The target is the RGS domain of rhodopsin kinase grk7a from Danio rerio.

Target sequence: FESLCEKQPIGKKLFRQYLSQGGPECTTAAEFLDDLNEWELSESAARDKARTNIINKFCKEGSKSSLTFLTGDVATKCKAVSDKDFEEVMGQVKTATKEFLKGKPFTEYQASPFFDKFL

Starting antibody Fv, numbered sequentially along each chain: VH: QVQLVQSGAEVKKPGSSVKVSCKASGGNFELSDISWVRQAPGQGLEYLGYIFPLIDTTNYNEKFKGRVTITADKSTSTAYMELSSLRSEDTAVYYCAREEVPLSYEQESTFVWGQGTMVTVSS VL: DVVMTQSPLSLPVTLGQPASISCRSSQSLLKRNGYNYLNWFQQRPGQSPRRLIYKASNRDSGVPDRFSGSGSGTDFTLKISRVEAEDVGVYYCMQTAKVPHTFGQGTKLEIK

Computed backbone of the complex, before any changes:
Amino acid sequence: FESLCEKQPIGKKLFRQYLSQGGPECTTAAEFLDDLNEWELSESAARDKARTNIINKFCKEGSKSSLTFLTGDVATKCKAVSDKDFEEVMGQVKTATKEFLKGKPFTEYQASPFFDKFL
Amino acid sequence: QVQLVQSGAEVKKPGSSVKVSCKASGGNFELSDISWVRQAPGQGLEYLGYIFPLIDTTNYNEKFKGRVTITADKSTSTAYMELSSLRSEDTAVYYCAREEVPLSYEQESTFVWGQGTMVTVSS
Amino acid sequence: DVVMTQSPLSLPVTLGQPASISCRSSQSLLKRNGYNYLNWFQQRPGQSPRRLIYKASNRDSGVPDRFSGSGSGTDFTLKISRVEAEDVGVYYCMQTAKVPHTFGQGTKLEIK
């Protein structure tokens, strides 16, 4: 998963394109990972702005891009995230998001014509 | 609907190059295999190669290795085929063809041919 | 390269009668996903080719039901149940199981 979908540029591009045509959960998961990566690479005011955007887009109750695949403690922490604990909470949300994608989404992707383009 | 429109006929001298364009409309150009096929007068179809524009993956028939180059411009939804070191036996109609990659193997894919481009190589 | 061999290369047929075209490949076109990567194309005089059949047996959209494809592995058949005047042209099989993709030699269908 990590090598084929996240580390290799071609593999990542194919997988993101496959996910963009999936249901809302797959689309939201891909957007979250990409937005979080942008925050991880940002500095100063851009970093603060990216953090605020992520909280508003994915974490607020009733948001359009809610991370509906989150459950239990991680889901509770995401909803209650603050500027102070953002990095710690997003680390756990990132892990849960990758675990969601490793399941059925990745299994179906590997059986798809999109995966054959990688090989 | 999905259409492919190719550039006009060309007359070339031996040793020169030709570049044929194939403009796609409709569908998703980046998610399509764009293939090039030629047909010499009175003869059958011969596969040249393809490009998959999303990731710029190309594959060429080894018979044409080193003489054929296939490219794509995603911003204009246009594929190109360039054949160099032309010979009289390269006189043919050159077709582009498009097949959109489906989400699953059970899904029907769209397959469309361009109108063809006559390339005549004569001294 | 996968060699595709068509027979017959010339097929004169009486209007309204059936026609059958054979295509053999030098390697199996059946992949592990269970599909045979064999297409059939029709080229009417002076026109671009048109896909008739994909994955050995599936009719493309808008193709009349008098056309059918069958076969698996290395042996494939295109059948026309009742030949019509508009069916005149050259028929090609093409494999997409291996690169480079390859065509058969073509079968010229004519009305007697």
């Amino acid at each position: 998963f990590e090598s084929l979908c996240e580390k290799q540029p071609i593999g990542k591009k194919l997988f993101r394109q496959y996910l963009s045509q999936g249901g809302p959960e797959c689309t939201t998961a891909a957007e979250f990972l990409d937005d979080l990566n942008e925050w991880e690479l940002s500095e100063s005011a851009a970093r603060d702005k990216a953090r605020t955007n992520i909280i508003n887009k994915f974490c607020k109750e009733g948001s359009k891009s809610s991370l509906t695949f989150l459950t239990g403690d991680v889901a509770t922490k995401c909803k209650a995230v603050s500027d102070k604990d953002f990095e710690e909470v997003m680390g756990q949300v990132k892990t849960a998001t990758k675990e969601f994608l490793k399941g059925k989404p990745f299994t179906e992707y590997q059986a798809s014509p999109f995966f054959d383009k990688f090989l | 609907q999905v259409q492919l429109v190719q550039s006009g006929a060309e007359v070339k001298k031996p040793g020169s190059s030709v570049k044929v364009s194939c403009k796609a409309s409709g569908g998703n150009f980046e998610l399509s295999d764009i293939s090039w096929v030629r047909q010499a007068p009175g003869q059958g179809l011969e596969y040249l190669g393809y490009i998959f524009p999303l990731i710029d993956t190309t594959n060429y028939n080894e018979k044409f290795k080193g003489r054929v180059t296939i490219t794509a411009d995603k911003s204009t939804s246009t594929a190109y085929m360039e054949l160099s070191s032309l010979r009289s036996e390269d006189t043919a109609v050159y077709y582009c063809a498009r097949e959109e990659v489906p989400l699953s193997y059970e899904q029907e894919s769209t397959f469309v041919w361009g109108q063809g481009t006559m390339v005549t190589v004569s001294s | 390269d996968v060699v595709m061999t068509q027979s017959p290369l010339s097929l004169p047929v009486t209007l309204g009668q059936p026609a059958s075209i054979s295509c053999r490949s030098s390697q199996s076109l059946l992949k592990r996903n269970g599909y045979n990567y064999l297409n059939w194309f029709q080229q009417r005089p002076g026109q671009s080719p048109r896909r008739l059949i994909y994955k050995a047996s599936n009719r493309d959209s808008g193709v009349p039901d008098r056309f059918s494809g069958s076969g698996s592995g290395t042996d494939f058949t295109l059948k026309i149940s009742r030949v019509e005047a508009e069916d005149v042209g050259v028929y090609y099989c093409m494999q997409t199981a291996k690169v480079p993709h390859t065509f058969g030699q073509g079968t010229k269908l004519e009305i007697k």

All structures and binding changes below are computed predictions, not measurements.

## Mutant 1

Heavy-chain p.Pro102Met ranks about level with the starting design, which remains the incumbent. In CDR-H3, proline rests against target Pro113, while methionine only grazes target Pro113 and Phe114. Salt bridges appear from light-chain Lys31 and Arg32 to target Asp116, but no net predicted gain follows.

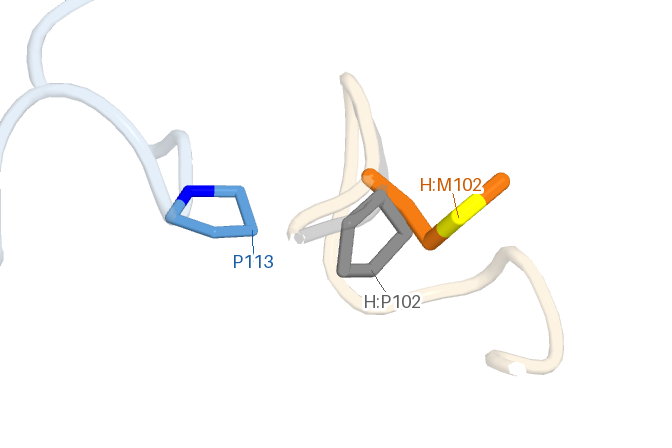
Heavy-chain p.Pro102Met beside target Pro113, with the old side chain gray, the new one orange and the target blue. Only one of the repeated predictions is pictured each time, with dashes for its possible hydrogen bonds; a bond that most other predictions lack is treated as absent in the text.

## Mutant 2

Heavy-chain p.Leu103Tyr is predicted to bind better and becomes the incumbent. Leucine at this CDR-H3 position touches Tyr18 and Gln21 on a target helix. Tyrosine keeps both, hydrogen-bonds to target Gln17 and reaches target Phe114. A ring with a polar tip plausibly suits this mixed patch of aromatic and amide side chains.

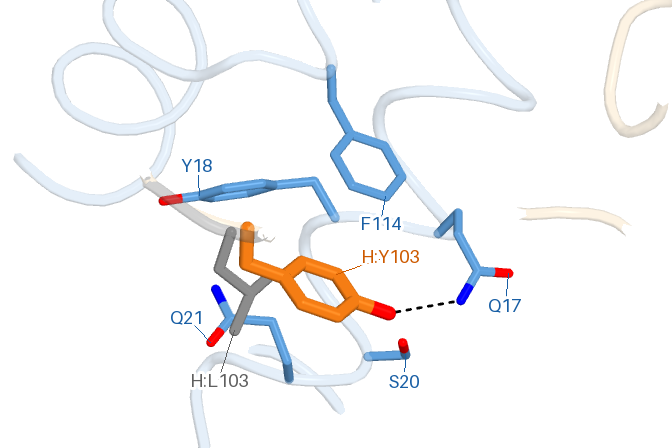
Heavy-chain p.Leu103Tyr among target Gln17, Tyr18, Gln21 and Phe114.

## Mutant 3

Heavy-chain p.Ile55Val/p.Pro102Ile is a predicted loss, so the incumbent stays. In CDR-H2, Ile55 contacts target Ile10, Leu14 and Lys117; the shorter valine keeps the first two and trades Lys117 for Lys13. Neighboring heavy-chain Leu54 loses its own contact with that lysine. At 102, isoleucine skims target Pro113 and Phe114 as lightly as the incumbent's proline. The cost cannot be assigned to either swap alone.

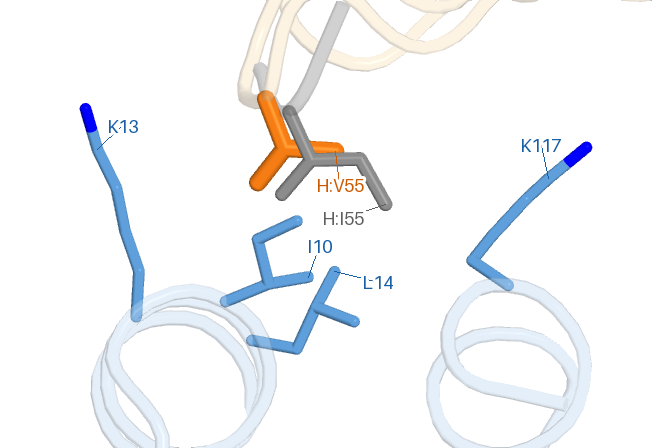
Heavy-chain p.Ile55Val with target Ile10, Lys13, Leu14 and Lys117.

## Mutant 4

Heavy-chain p.Tyr103Val is expected to hurt, and tyrosine is retained. Valine reaches only target Gln21, giving up the hydrogen bond to Gln17 and the contacts with Tyr18 and Phe114. It has no polar group and seems too short to span the patch.

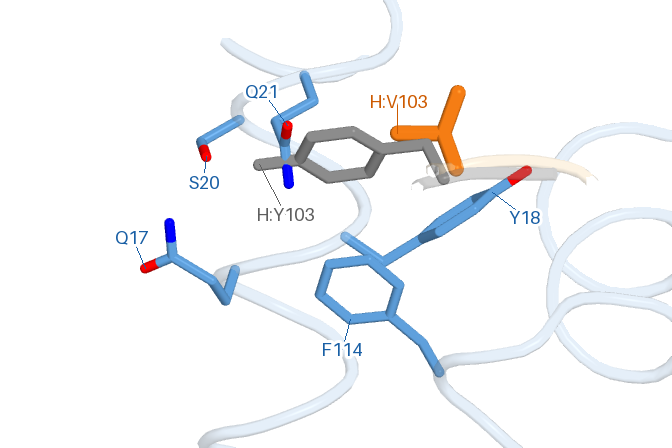
Heavy-chain p.Tyr103Val facing target Gln17, Tyr18, Gln21 and Phe114.

## Mutant 5

Heavy-chain p.Leu54Phe is computed to be favorable and joins Tyr103 in the incumbent. Leucine in this CDR-H2 position lies against target Lys13 and Gln17. Phenylalanine holds both, extends to target Leu14 and adds a backbone hydrogen bond with Lys13. The broad ring probably covers more of the helix face, including the nonpolar stems of the lysine and glutamine.

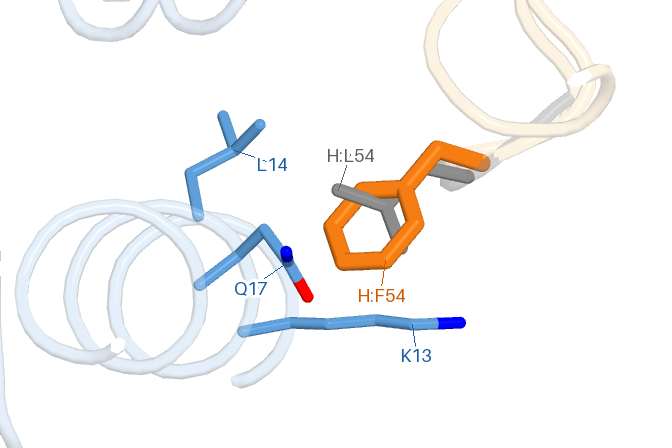
Heavy-chain p.Leu54Phe against target Lys13, Leu14 and Gln17.

## Mutant 6

Heavy-chain p.Ile55Ala ranks lower and is dropped. Where isoleucine touches target Ile10, Leu14 and Lys117, alanine meets only Ile10. Heavy-chain Phe52 picks up target Leu14, apparently without making up the difference. A lone methyl group likely leaves this hydrophobic spot underfilled.

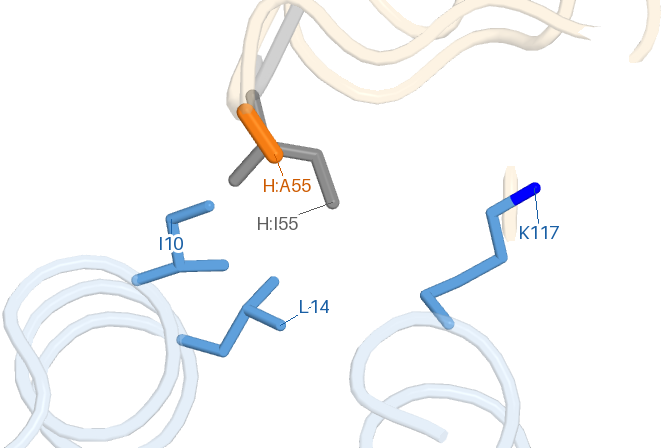
Heavy-chain p.Ile55Ala near target Ile10, Leu14 and Lys117.

## Mutant 7

With heavy-chain p.Phe54Leu/p.Val101Ile, the Fv is predicted to bind worse, and neither swap is kept. Leu54 preserves the backbone hydrogen bond to target Lys13 but no longer reaches Leu14. In CDR-H3, Ile101 meets target Pro113, Phe114 and Lys117, just as valine does. Nearby, heavy-chain Tyr103 leaves target Phe114 and moves its hydrogen bond from Gln17 to Tyr18. Both swaps could contribute.

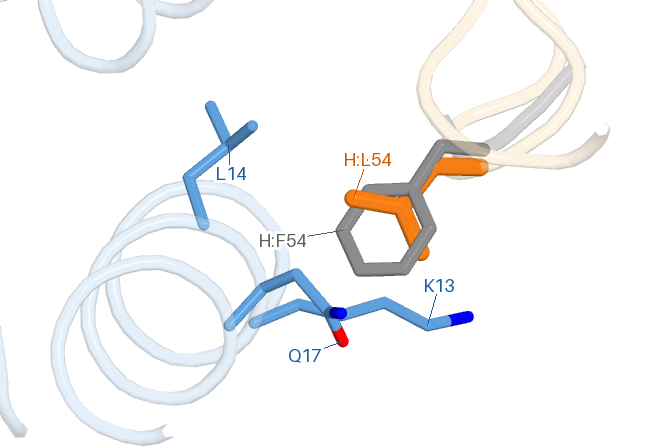
Heavy-chain p.Phe54Leu alongside target Lys13, Leu14 and Gln17.

## Mutant 8

Alone, heavy-chain p.Val101Ile gives a slight predicted loss, leaving Val101 in place. The extra carbon finds no partner beyond target Pro113, Phe114 and Lys117, and heavy-chain Tyr103 again loses target Phe114 and its bond to Gln17. Added bulk may nudge the tyrosine aside. The clearer drop in mutant 7 suggests that removing heavy-chain Phe54 has its own cost.

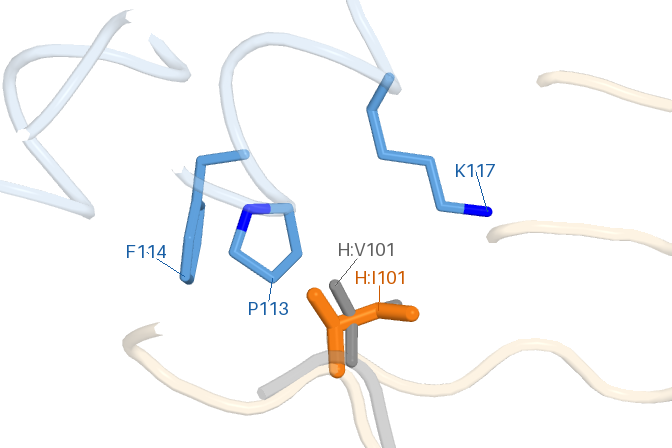
Heavy-chain p.Val101Ile with target Pro113, Phe114 and Lys117.

## Mutant 9

Heavy-chain p.Pro102Thr/p.Thr110Ile is computed to be slightly unfavorable, and the incumbent holds. Thr102 only brushes target Pro113 and Phe114, where proline sits against Pro113. Position 110, also in CDR-H3, makes no lasting target contact with either side chain. Hydrogen bonds form from heavy-chain Tyr105 to the target Ser112 backbone and from light-chain Tyr37 to target Asp116, while heavy-chain Ile55 and Val101 lose target Lys117. These mixed changes single out neither swap.

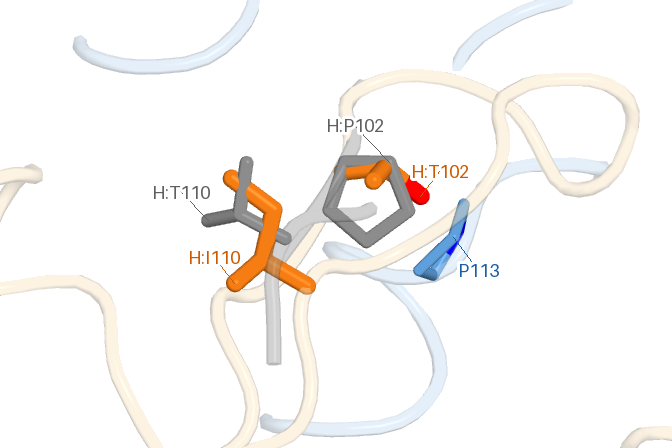
Heavy-chain p.Pro102Thr/p.Thr110Ile, shown with target Pro113.

## Mutant 10

Heavy-chain p.Val101Phe/p.Tyr105Glu brings a large predicted loss and is discarded. Phe101 keeps valine's partners. Tyr105 in CDR-H3 lies along target Ala111, Ser112 and Pro113 and hydrogen-bonds to Asp116, whereas glutamate finds no stable contact. The Fv also shifts on the target, and heavy-chain Phe54 loses target Leu14. Replacing a ring with a negative charge near an aspartate is a plausible cause, though the bulk at 101 may share the blame.

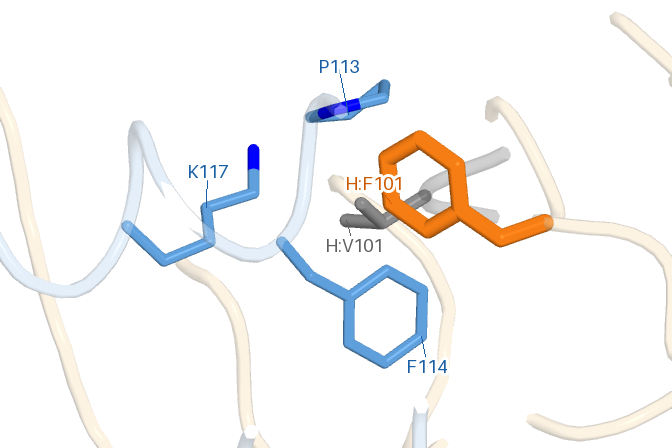
Heavy-chain p.Val101Phe next to target Pro113, Phe114 and Lys117.

## Mutant 11

Heavy-chain p.Ile55Val/p.Tyr103Ser ranks far lower than the incumbent, which stands. Serine hydrogen-bonds to target Gln21 but gives up tyrosine's bond to Gln17 and its ring contacts with Tyr18, Gln21 and Phe114. Val55 again exchanges target Lys117 for Lys13, and heavy-chain Val101 loses Lys117 too. Mutant 4 suggests that the missing ring matters, but the swaps are not separated here.

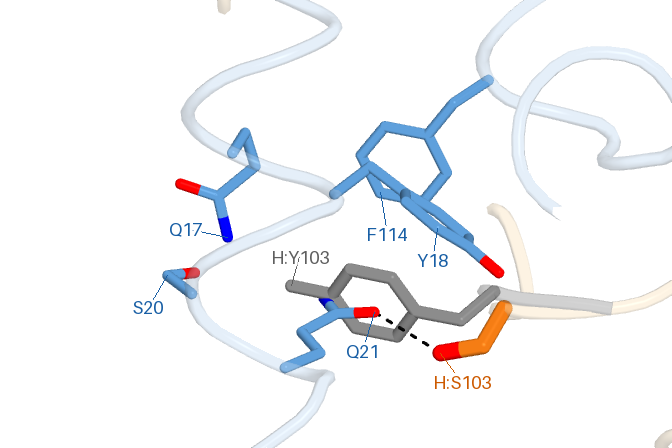
Heavy-chain p.Tyr103Ser among target Gln17, Tyr18, Gln21 and Phe114.

## Mutant 12

Heavy-chain p.Pro102Thr/light-chain p.Asn33Met is expected to help slightly, and both swaps enter the incumbent. Threonine loosens proline's contact with target Pro113. In CDR-L1, Asn33 has no consistent partner, while the longer, nonpolar methionine reaches target Ala111. Adjacent light-chain Arg32 gains hydrogen bonds to the backbone of target Gln110 and Ser112 and settles against Phe115, although heavy-chain Ile55 loses target Lys117. Closer light-chain engagement may explain the gain, but this pair alone cannot establish it.

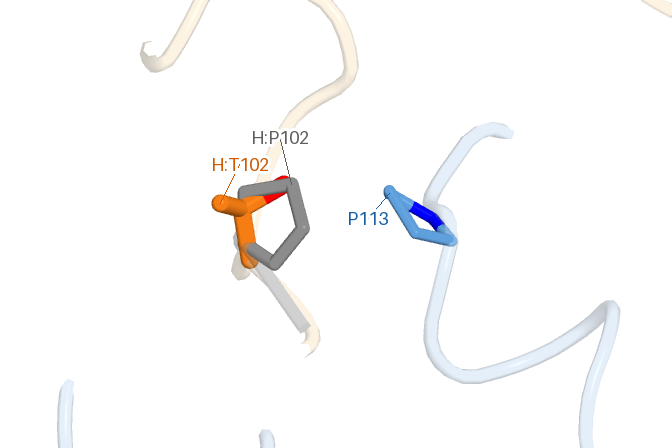
Heavy-chain p.Pro102Thr beside target Pro113.

## Mutant 13

Heavy-chain p.Phe54Leu/light-chain p.Met33Asn is predicted to bind worse and is not carried forward. Leu54 retains only target Gln17, losing Leu14 and Lys13 along with the backbone hydrogen bond. Asn33 lets go of target Ala111, as does heavy-chain Tyr105, and light-chain Arg32 loses its bonds to the target backbone. Contact thins in separate parts of the interface.

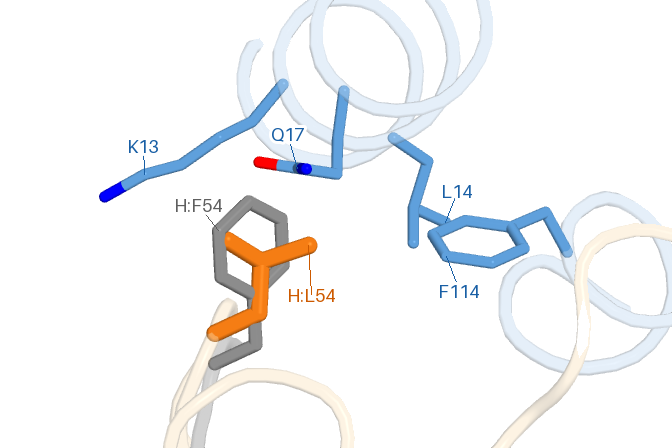
Heavy-chain p.Phe54Leu with target Lys13, Leu14, Gln17 and Phe114.

## Mutant 14

By itself, heavy-chain p.Phe54Leu ranks slightly lower, so phenylalanine stays. Leucine again keeps target Gln17 but not Lys13 or Leu14. This time light-chain Met33 is present, and neighboring Arg32 retains its bonds to the target backbone. Mutant 13 differs only in having asparagine there and falls further, which implies that the methionine itself contributes.

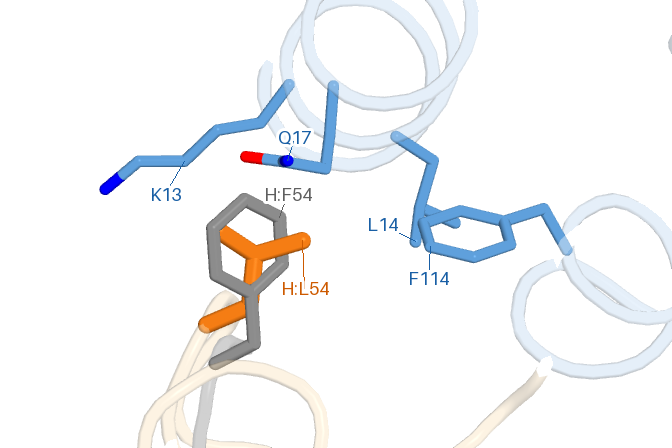
Heavy-chain p.Phe54Leu near target Lys13, Leu14, Gln17 and Phe114.

## Mutant 15

Heavy-chain p.Thr102Met is computed to be roughly neutral, and the incumbent keeps threonine. Both side chains make only glancing contact with target Pro113 and Phe114. As in mutant 1, a longer side chain seems to find little to hold here.

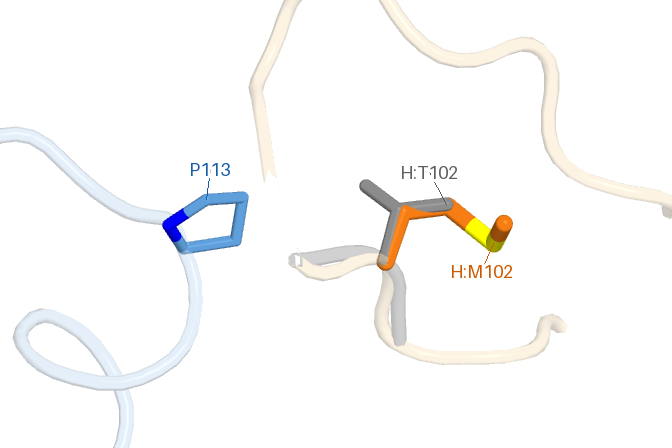
Heavy-chain p.Thr102Met next to target Pro113.

## Final design

The best design is mutant 12, which is predicted to bind far better than the start. It carries heavy-chain p.Leu54Phe/p.Pro102Thr/p.Leu103Tyr and light-chain p.Asn33Met. Confidence in its modelled interface is moderate.

Final sequence: VH: QVQLVQSGAEVKKPGSSVKVSCKASGGNFELSDISWVRQAPGQGLEYLGYIFPFIDTTNYNEKFKGRVTITADKSTSTAYMELSSLRSEDTAVYYCAREEVTYSYEQESTFVWGQGTMVTVSS VL: DVVMTQSPLSLPVTLGQPASISCRSSQSLLKRMGYNYLNWFQQRPGQSPRRLIYKASNRDSGVPDRFSGSGSGTDFTLKISRVEAEDVGVYYCMQTAKVPHTFGQGTKLEIK

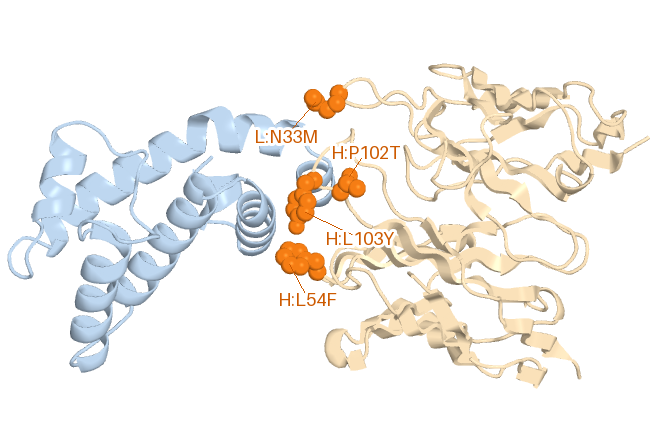
The final complex, with the target pale blue, the binder pale orange and side chains that differ from the start as orange spheres.

## What the target favors

The predictions favor aromatic side chains against the target helix that includes Ile10 through Gln21. Heavy-chain 103 does best with tyrosine, which hydrogen-bonds to target Gln17 and bridges Tyr18 and Gln21 to Phe114. Heavy-chain 54 prefers phenylalanine to leucine over target Lys13, Leu14 and Gln17. Next to it, a hydrophobic residue the size of isoleucine suits heavy-chain 55.

Along target Gln110 to Lys117, the favored arrangement has a compact valine at heavy-chain 101 and a methionine at light-chain 33 reaching target Ala111. Heavy-chain Tyr105 looks worth keeping, though its only replacement comes paired with another swap. Heavy-chain Asp33 pairs with target Lys117, and light-chain Arg32 and Tyr37 engage target Asp116, but no swap tests them directly. Heavy-chain 102 appears tolerant, with proline, threonine and methionine ranking much alike.

The predictions argue against shrinking heavy-chain 54, 55 or 103 and against enlarging heavy-chain 101, where even isoleucine costs a little. Less certainly, they disfavor an acidic residue at heavy-chain 105, near target Asp116.